Mutating a minibinder against an archaeal N-acetyltransferase

The binder covered a stretch of strands and loops on an archaeal N-acetyltransferase, extending to the target's C-terminal tail. This surface mixed hydrophobic side chains with polar groups available for hydrogen bonding. The 63-residue minibinder met it mainly through its N-terminus, its fourth helix and the loops flanking that helix.

Target sequence: MAPELGDDCEVSPSATVGHRHREDAAPPRIGDRATIRSGTVVYADVEIGDDFTTGHDVLVREDTRAGDDVVVGTNTVIDGTTTVGSHVSLQTGVYVPTNTTIGDEVFVGPNAVLTNDAYPIREEYDLEGPTLEDHVSVGANATLLPGVTVGEGSFVAAGAVVTEDVPPETLAVGAPAEFRDLPEELRGGNRIA

Starting binder sequence: MKEFEYFLSQLTTEQLEELLEQMKSGKIGPDSEEIKAQFSDKEFRMAYVDMLRSSVVNEIDMR

All structures and binding effects described here were computed, not measured. Each design added mutations to the best sequence so far, called the template, and was compared with it.

1. F44W with Y48L left predicted affinity about level. In the fourth helix, binder F44 had packed against target L171, L182, P183 and L186, and binder Y48 against target I192. The mutant could not be placed reliably, so the fate of those contacts was unclear. The starting sequence remained the template.

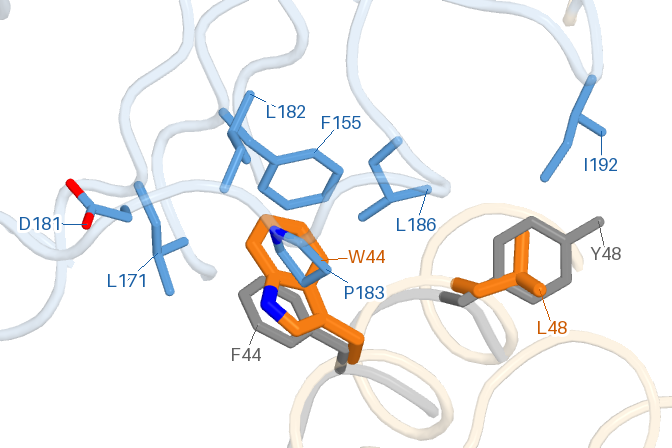
F44W and Y48L near target L171, L182, P183, L186 and I192, with old side chains gray, new ones orange and target residues blue. Each close-up shows one of several predicted models, with close polar atoms joined by dashes; a bond that most other predictions lack is treated as absent in the text.

2. M62I was predicted to impair binding. Near the binder's C-terminus, M62 had rested on target G55, V71 and G73 while its backbone hydrogen-bonded to target R37 and H56. No dependable pose emerged, but branched isoleucine may fit this glycine-lined spot less well than slender, flexible methionine.

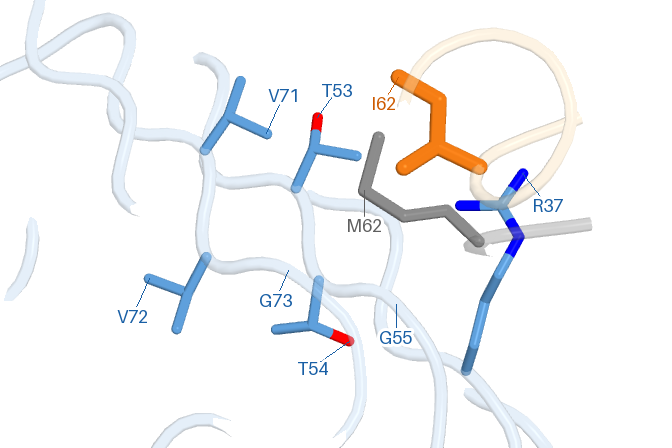
M62I near target R37, G55, V71 and G73.

3. Q38M made no appreciable difference to predicted affinity and was not kept. Binder Q38, in the third helix, had leaned on the target's last residue, A193, whereas methionine only grazed target E185 and I192. The hydrogen bond from binder S55 to target Q91 also disappeared, at no evident cost.

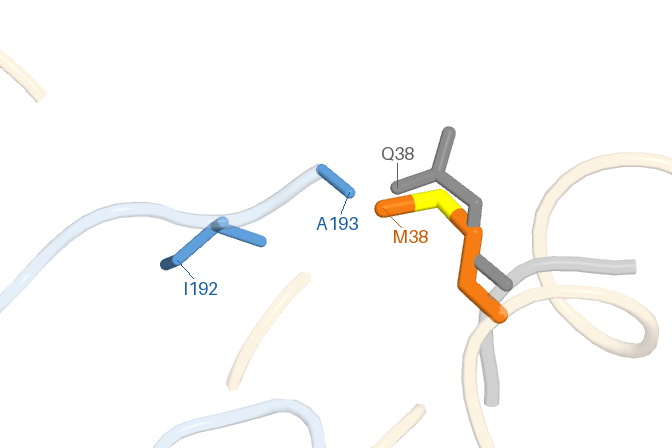
Q38M beside target I192 and A193.

4. With M23F, S54D and D61N together, predicted affinity rose, and this design became the template. Binder position 23 had no lasting target contact before or after. Binder D54 still packed on target P110 but lacked serine's hydrogen bond to target Q91, while binder N61 kept the bonds to target T74 and T92. Shedding a charge at 61 may have helped, but the contacts did not explain the gain or single out a mutation.

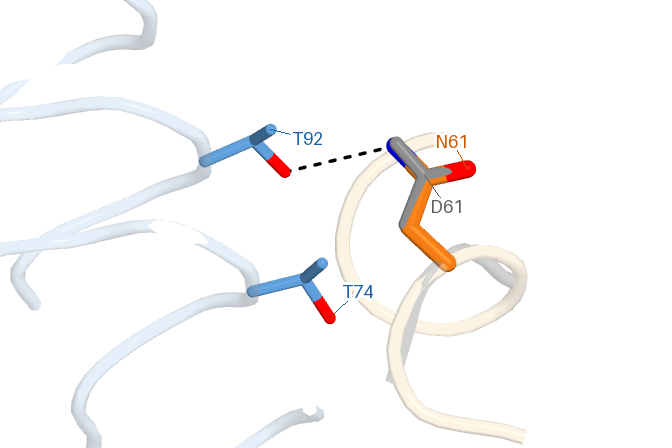
D61N with target T74 and T92.

5. Combining S55K and M62L made predicted affinity fall sharply. Binder S55 had only brushed target Q91 and F107, and the mutant gave no trustworthy pose. Lysine may have crowded that space, or leucine may have fitted poorly where binder M62 met target G55 and V71.

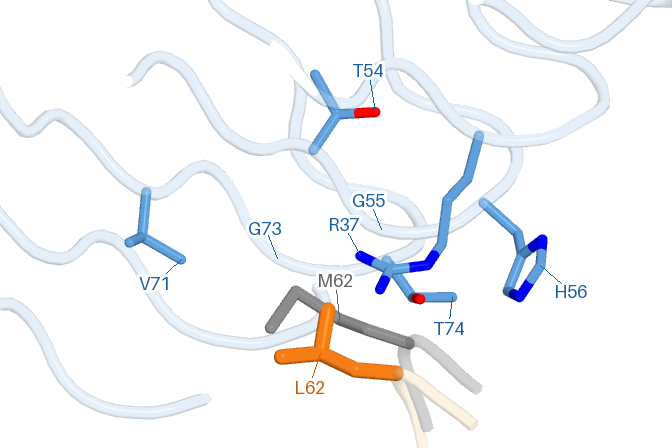
M62L among target R37, G55, H56 and V71.

6. A47L was predicted to improve binding and was carried forward. In the binder's fourth helix, alanine had touched only target F155, whereas leucine reached A157 as well. Nearby, binder F44 regained its packing on target P183, although binder Y48 lost target I192. The larger side chain probably filled spare room over a hydrophobic patch.

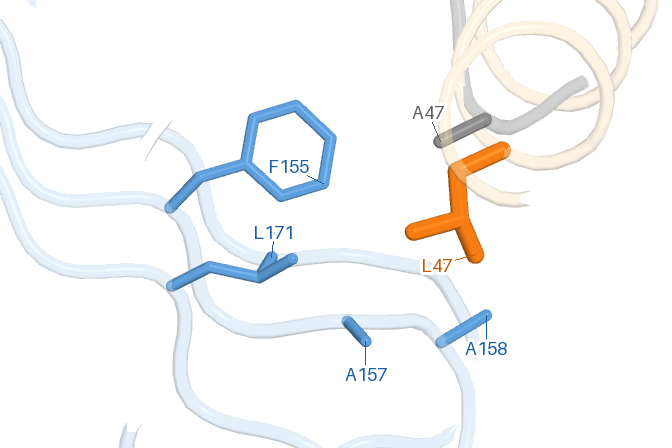
A47L against target F155 and A157.

7. Predicted affinity held steady with F7Y and S55A, so the template stayed. Neither aromatic residue at binder position 7 engaged the target consistently. Alanine at 55 gave up serine's hydrogen bond to target Q91 and scarcely touched that residue, suggesting that the bond was dispensable.

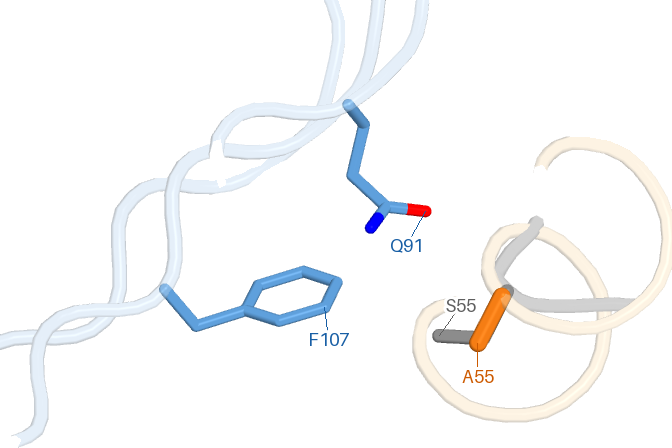
S55A near target Q91 and F107.

8. S9E, F23M and Q38I together lowered predicted affinity. Binder positions 9 and 23 made no stable target contacts in either form. Binder Q38 had packed on target R191, while isoleucine merely skimmed target E185. Elsewhere, binder E5 lost its hydrogen bond to target Q91, and binder Y6 gained one to target D69. No single mutation could be blamed.

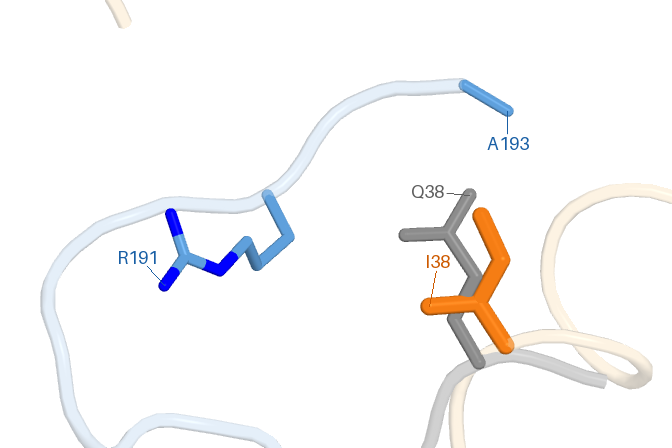
Q38I near target R191 and A193.

9. Q38E with N58R was predicted to impair binding severely. Binder N58 had packed on target Q91 and hydrogen-bonded to target T92, including its backbone. Arginine may have been too long for that arrangement, and glutamate at 38 may have been repelled by target E185. Both ideas remained tentative because the mutant's placement was uncertain.

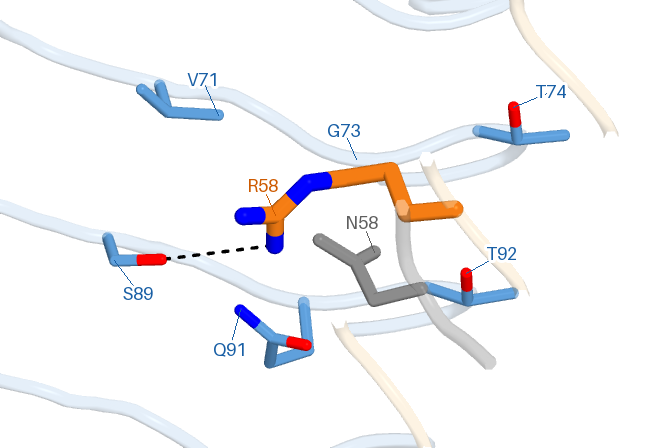
N58R near target Q91 and T92.

10. Predicted affinity fell with K2R, L47V and D54Y. Binder R2 kept the salt bridge to target D69 but traded lysine's hydrogen bonds to the backbone of target D69 and V88 for backbone pairing with the target's tail. Binder V47 lost leucine's hold on target F155 and A157, while binder Y54 added target A140 to its P110 contact. The losses at 2 and 47 plausibly outweighed the new contacts.

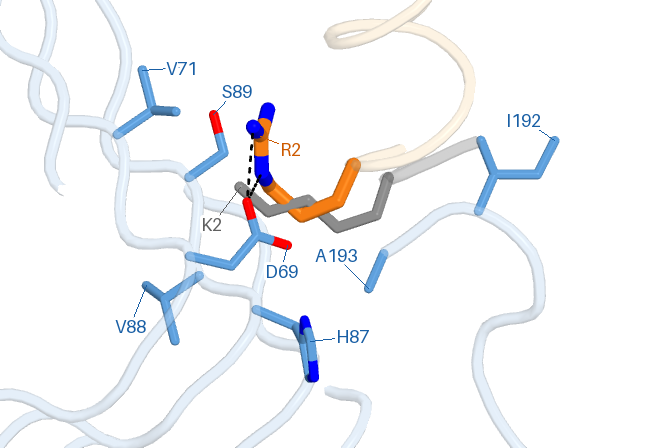
K2R among target D69, H87, V88, I192 and A193.

11. M51L alone reduced predicted affinity. Leucine at this fourth-helix position packed on target F107 and F155 just as methionine had, and binder Y48 even gained a hydrogen bond to the backbone of target R191. The contacts offered no explanation, though methionine's flexibility and polarizable sulfur may suit the two aromatic rings better.

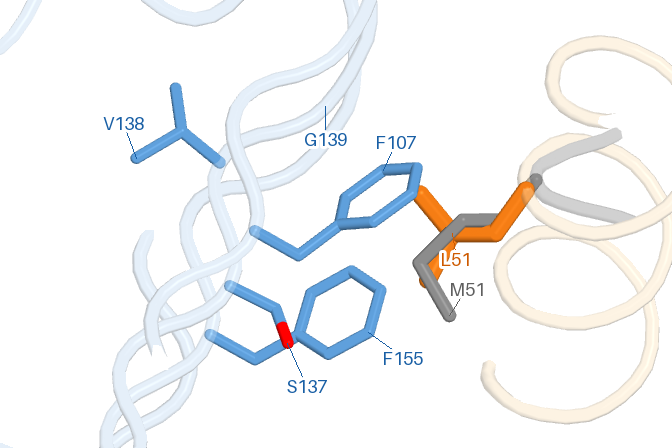
M51L with target F107 and F155.

12. The pair N58H and R63H was predicted to impair binding. Binder H58 preserved asparagine's contacts with target Q91 and T92, and position 63 made only glancing contact with target H56 either way. At the other end of the interface, binder K2 lost its packing on target D69 and V88 and its bond to the D69 backbone. A small shift of the whole binder may have been responsible.

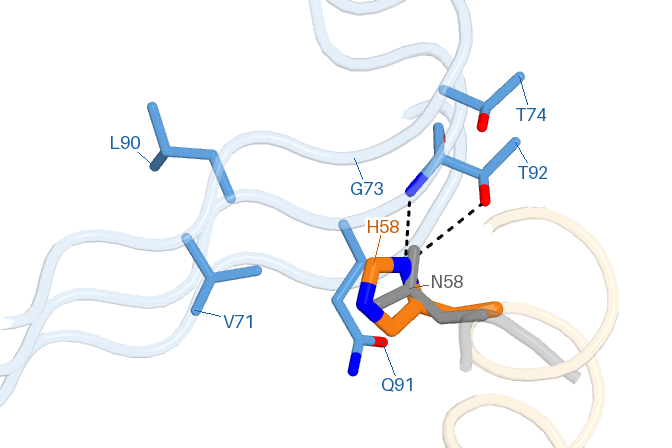
N58H beside target Q91 and T92.

13. L47F plus M62N brought predicted affinity down. Binder F47 touched target A157 but no longer F155, perhaps because the ring was too bulky to settle there. Binder N62 kept the backbone bonds and added hydrogen bonds to target T74, but lost packing on target V71 and G73. The new polar contacts apparently did not make up for the lost packing at the two sites.

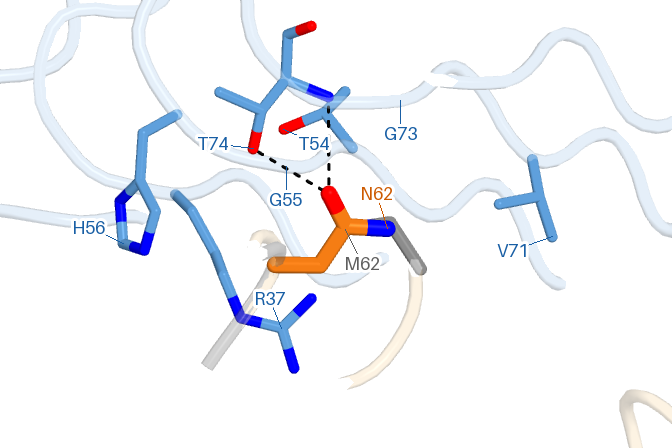
M62N near target V71, G73 and T74.

14. Q38M, now on the template containing L47, again left predicted affinity essentially unchanged and was not adopted. Glutamine's packing on target R191 gave way to a faint contact with target E185, so that packing seemed to contribute little.

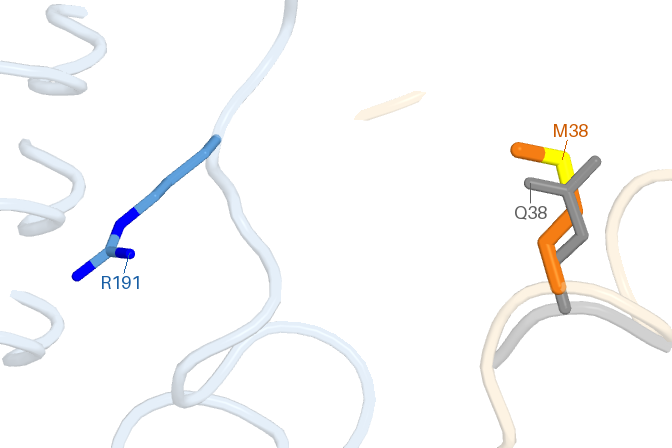
Q38M beside target R191.

15. When Q38M was paired with L47A, predicted affinity fell. Binder M38 again just grazed target E185, and binder A47 kept target F155 but could not reach A157. Since Q38M alone had been neutral, the shorter side chain at 47 was the likely cause, mirroring design 6.

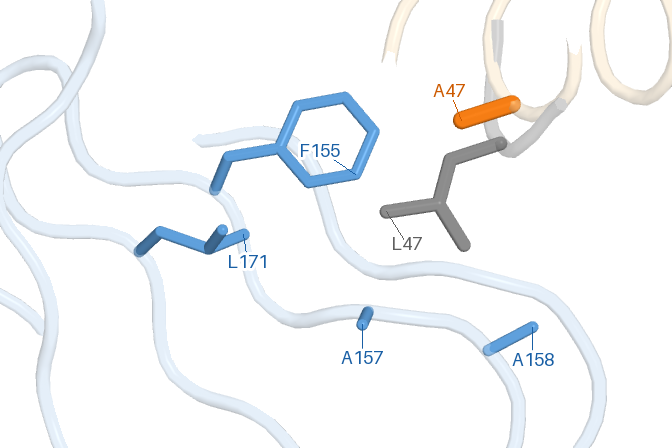
L47A near target F155 and A157.

16. D50E with S55A raised predicted affinity greatly, giving a new template. Binder D50 had no persistent target contact, and the longer glutamate only just reached target A140 and A158. Binder A55 again gave up the bond to target Q91. The clearest change lay elsewhere, as binder F39, F44 and Y48 all gained packing on target I192, suggesting a snugger fit against the tail. S55A had been neutral alongside F7Y, which pointed to D50E or the combination, but D50E was never tested alone.

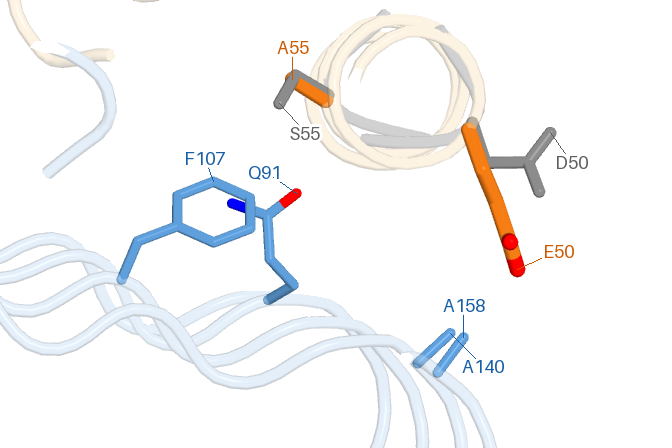
S55A and D50E with target Q91, F107, A140 and A158.

17. E5F and M62L caused a steep fall in predicted affinity. In the first helix, binder E5 had hydrogen-bonded to target S89 and Q91, which a phenylalanine side chain cannot do. Leucine also replaced the methionine resting on target G55, V71 and G73. With no reliable pose, the two effects could not be separated, though both designs containing M62L fared very poorly.

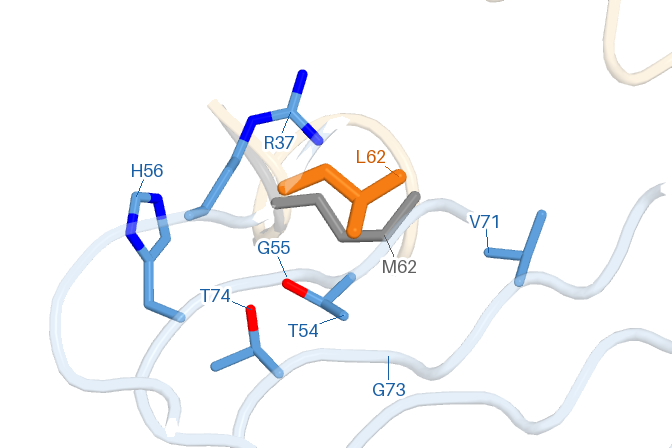
M62L near target G55, V71 and G73.

18. M1Q was predicted to impair binding greatly. Binder M1 had packed on target F107 and I192 and formed a backbone hydrogen bond with I192, but glutamine kept only F107. Binder E5 also lost target Q91 and F107, and binder F44 lost target I192. The hydrophobic methionine probably helped hold the target's tail against the binder, supporting contacts beyond its own.

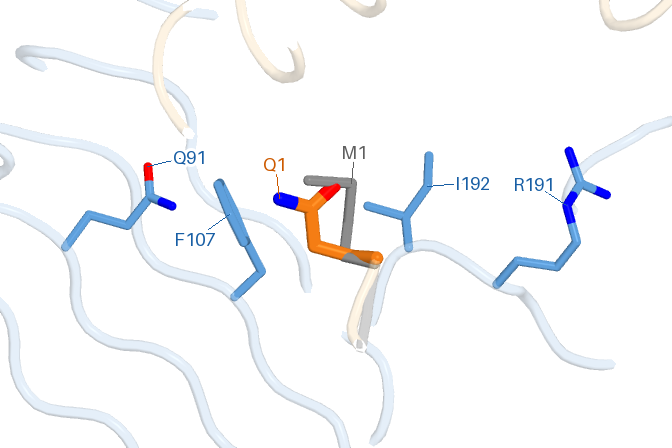
M1Q with target Q91, F107 and I192.

Design 16 was the best overall, with a confidently modelled interface and predicted affinity far above that of the starting binder. It carried M23F, A47L, D50E, S54D, S55A and D61N.

Final binder sequence: MKEFEYFLSQLTTEQLEELLEQFKSGKIGPDSEEIKAQFSDKEFRMLYVEMLRDAVVNEINMR

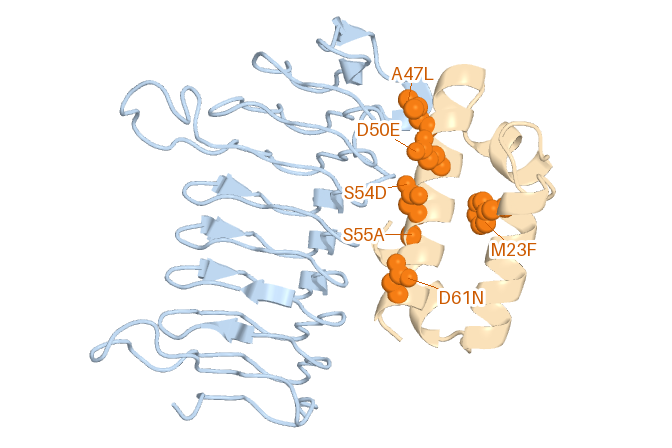
The final complex, with the target pale blue, the binder pale orange and side chains that differ from the start as orange spheres.

The predictions favored a hydrophobic core of binder M1, F39, F44, L47, Y48 and M51 over target F107, F155, A157, L186 and I192. Leucine suited position 47, where alanine was inferior and designs containing valine or phenylalanine also lost ground. Methionine was preferred at 1 and 51, and at 62 over target G55, V71 and G73.

Around this core, the favored design kept polar anchors: binder K2 at target D69, binder E5 at target S89 and Q91, binder S40 at target E185, and binder N58 and N61 at target T92. Their individual worth was never isolated. Glutamate at 50 with alanine at 55 was favored as a pair, while position 38 tolerated methionine without benefit.

The changes to avoid, by these predictions, were polar glutamine at 1, branched replacements for methionine at 51 or 62, and a smaller side chain at 47. Long, positively charged residues at 55 or 58 were also suspect, though they were only tested alongside other mutations. Extra hydrogen bonds did not reliably raise predicted affinity, and well-fitted hydrophobic packing appeared to matter more.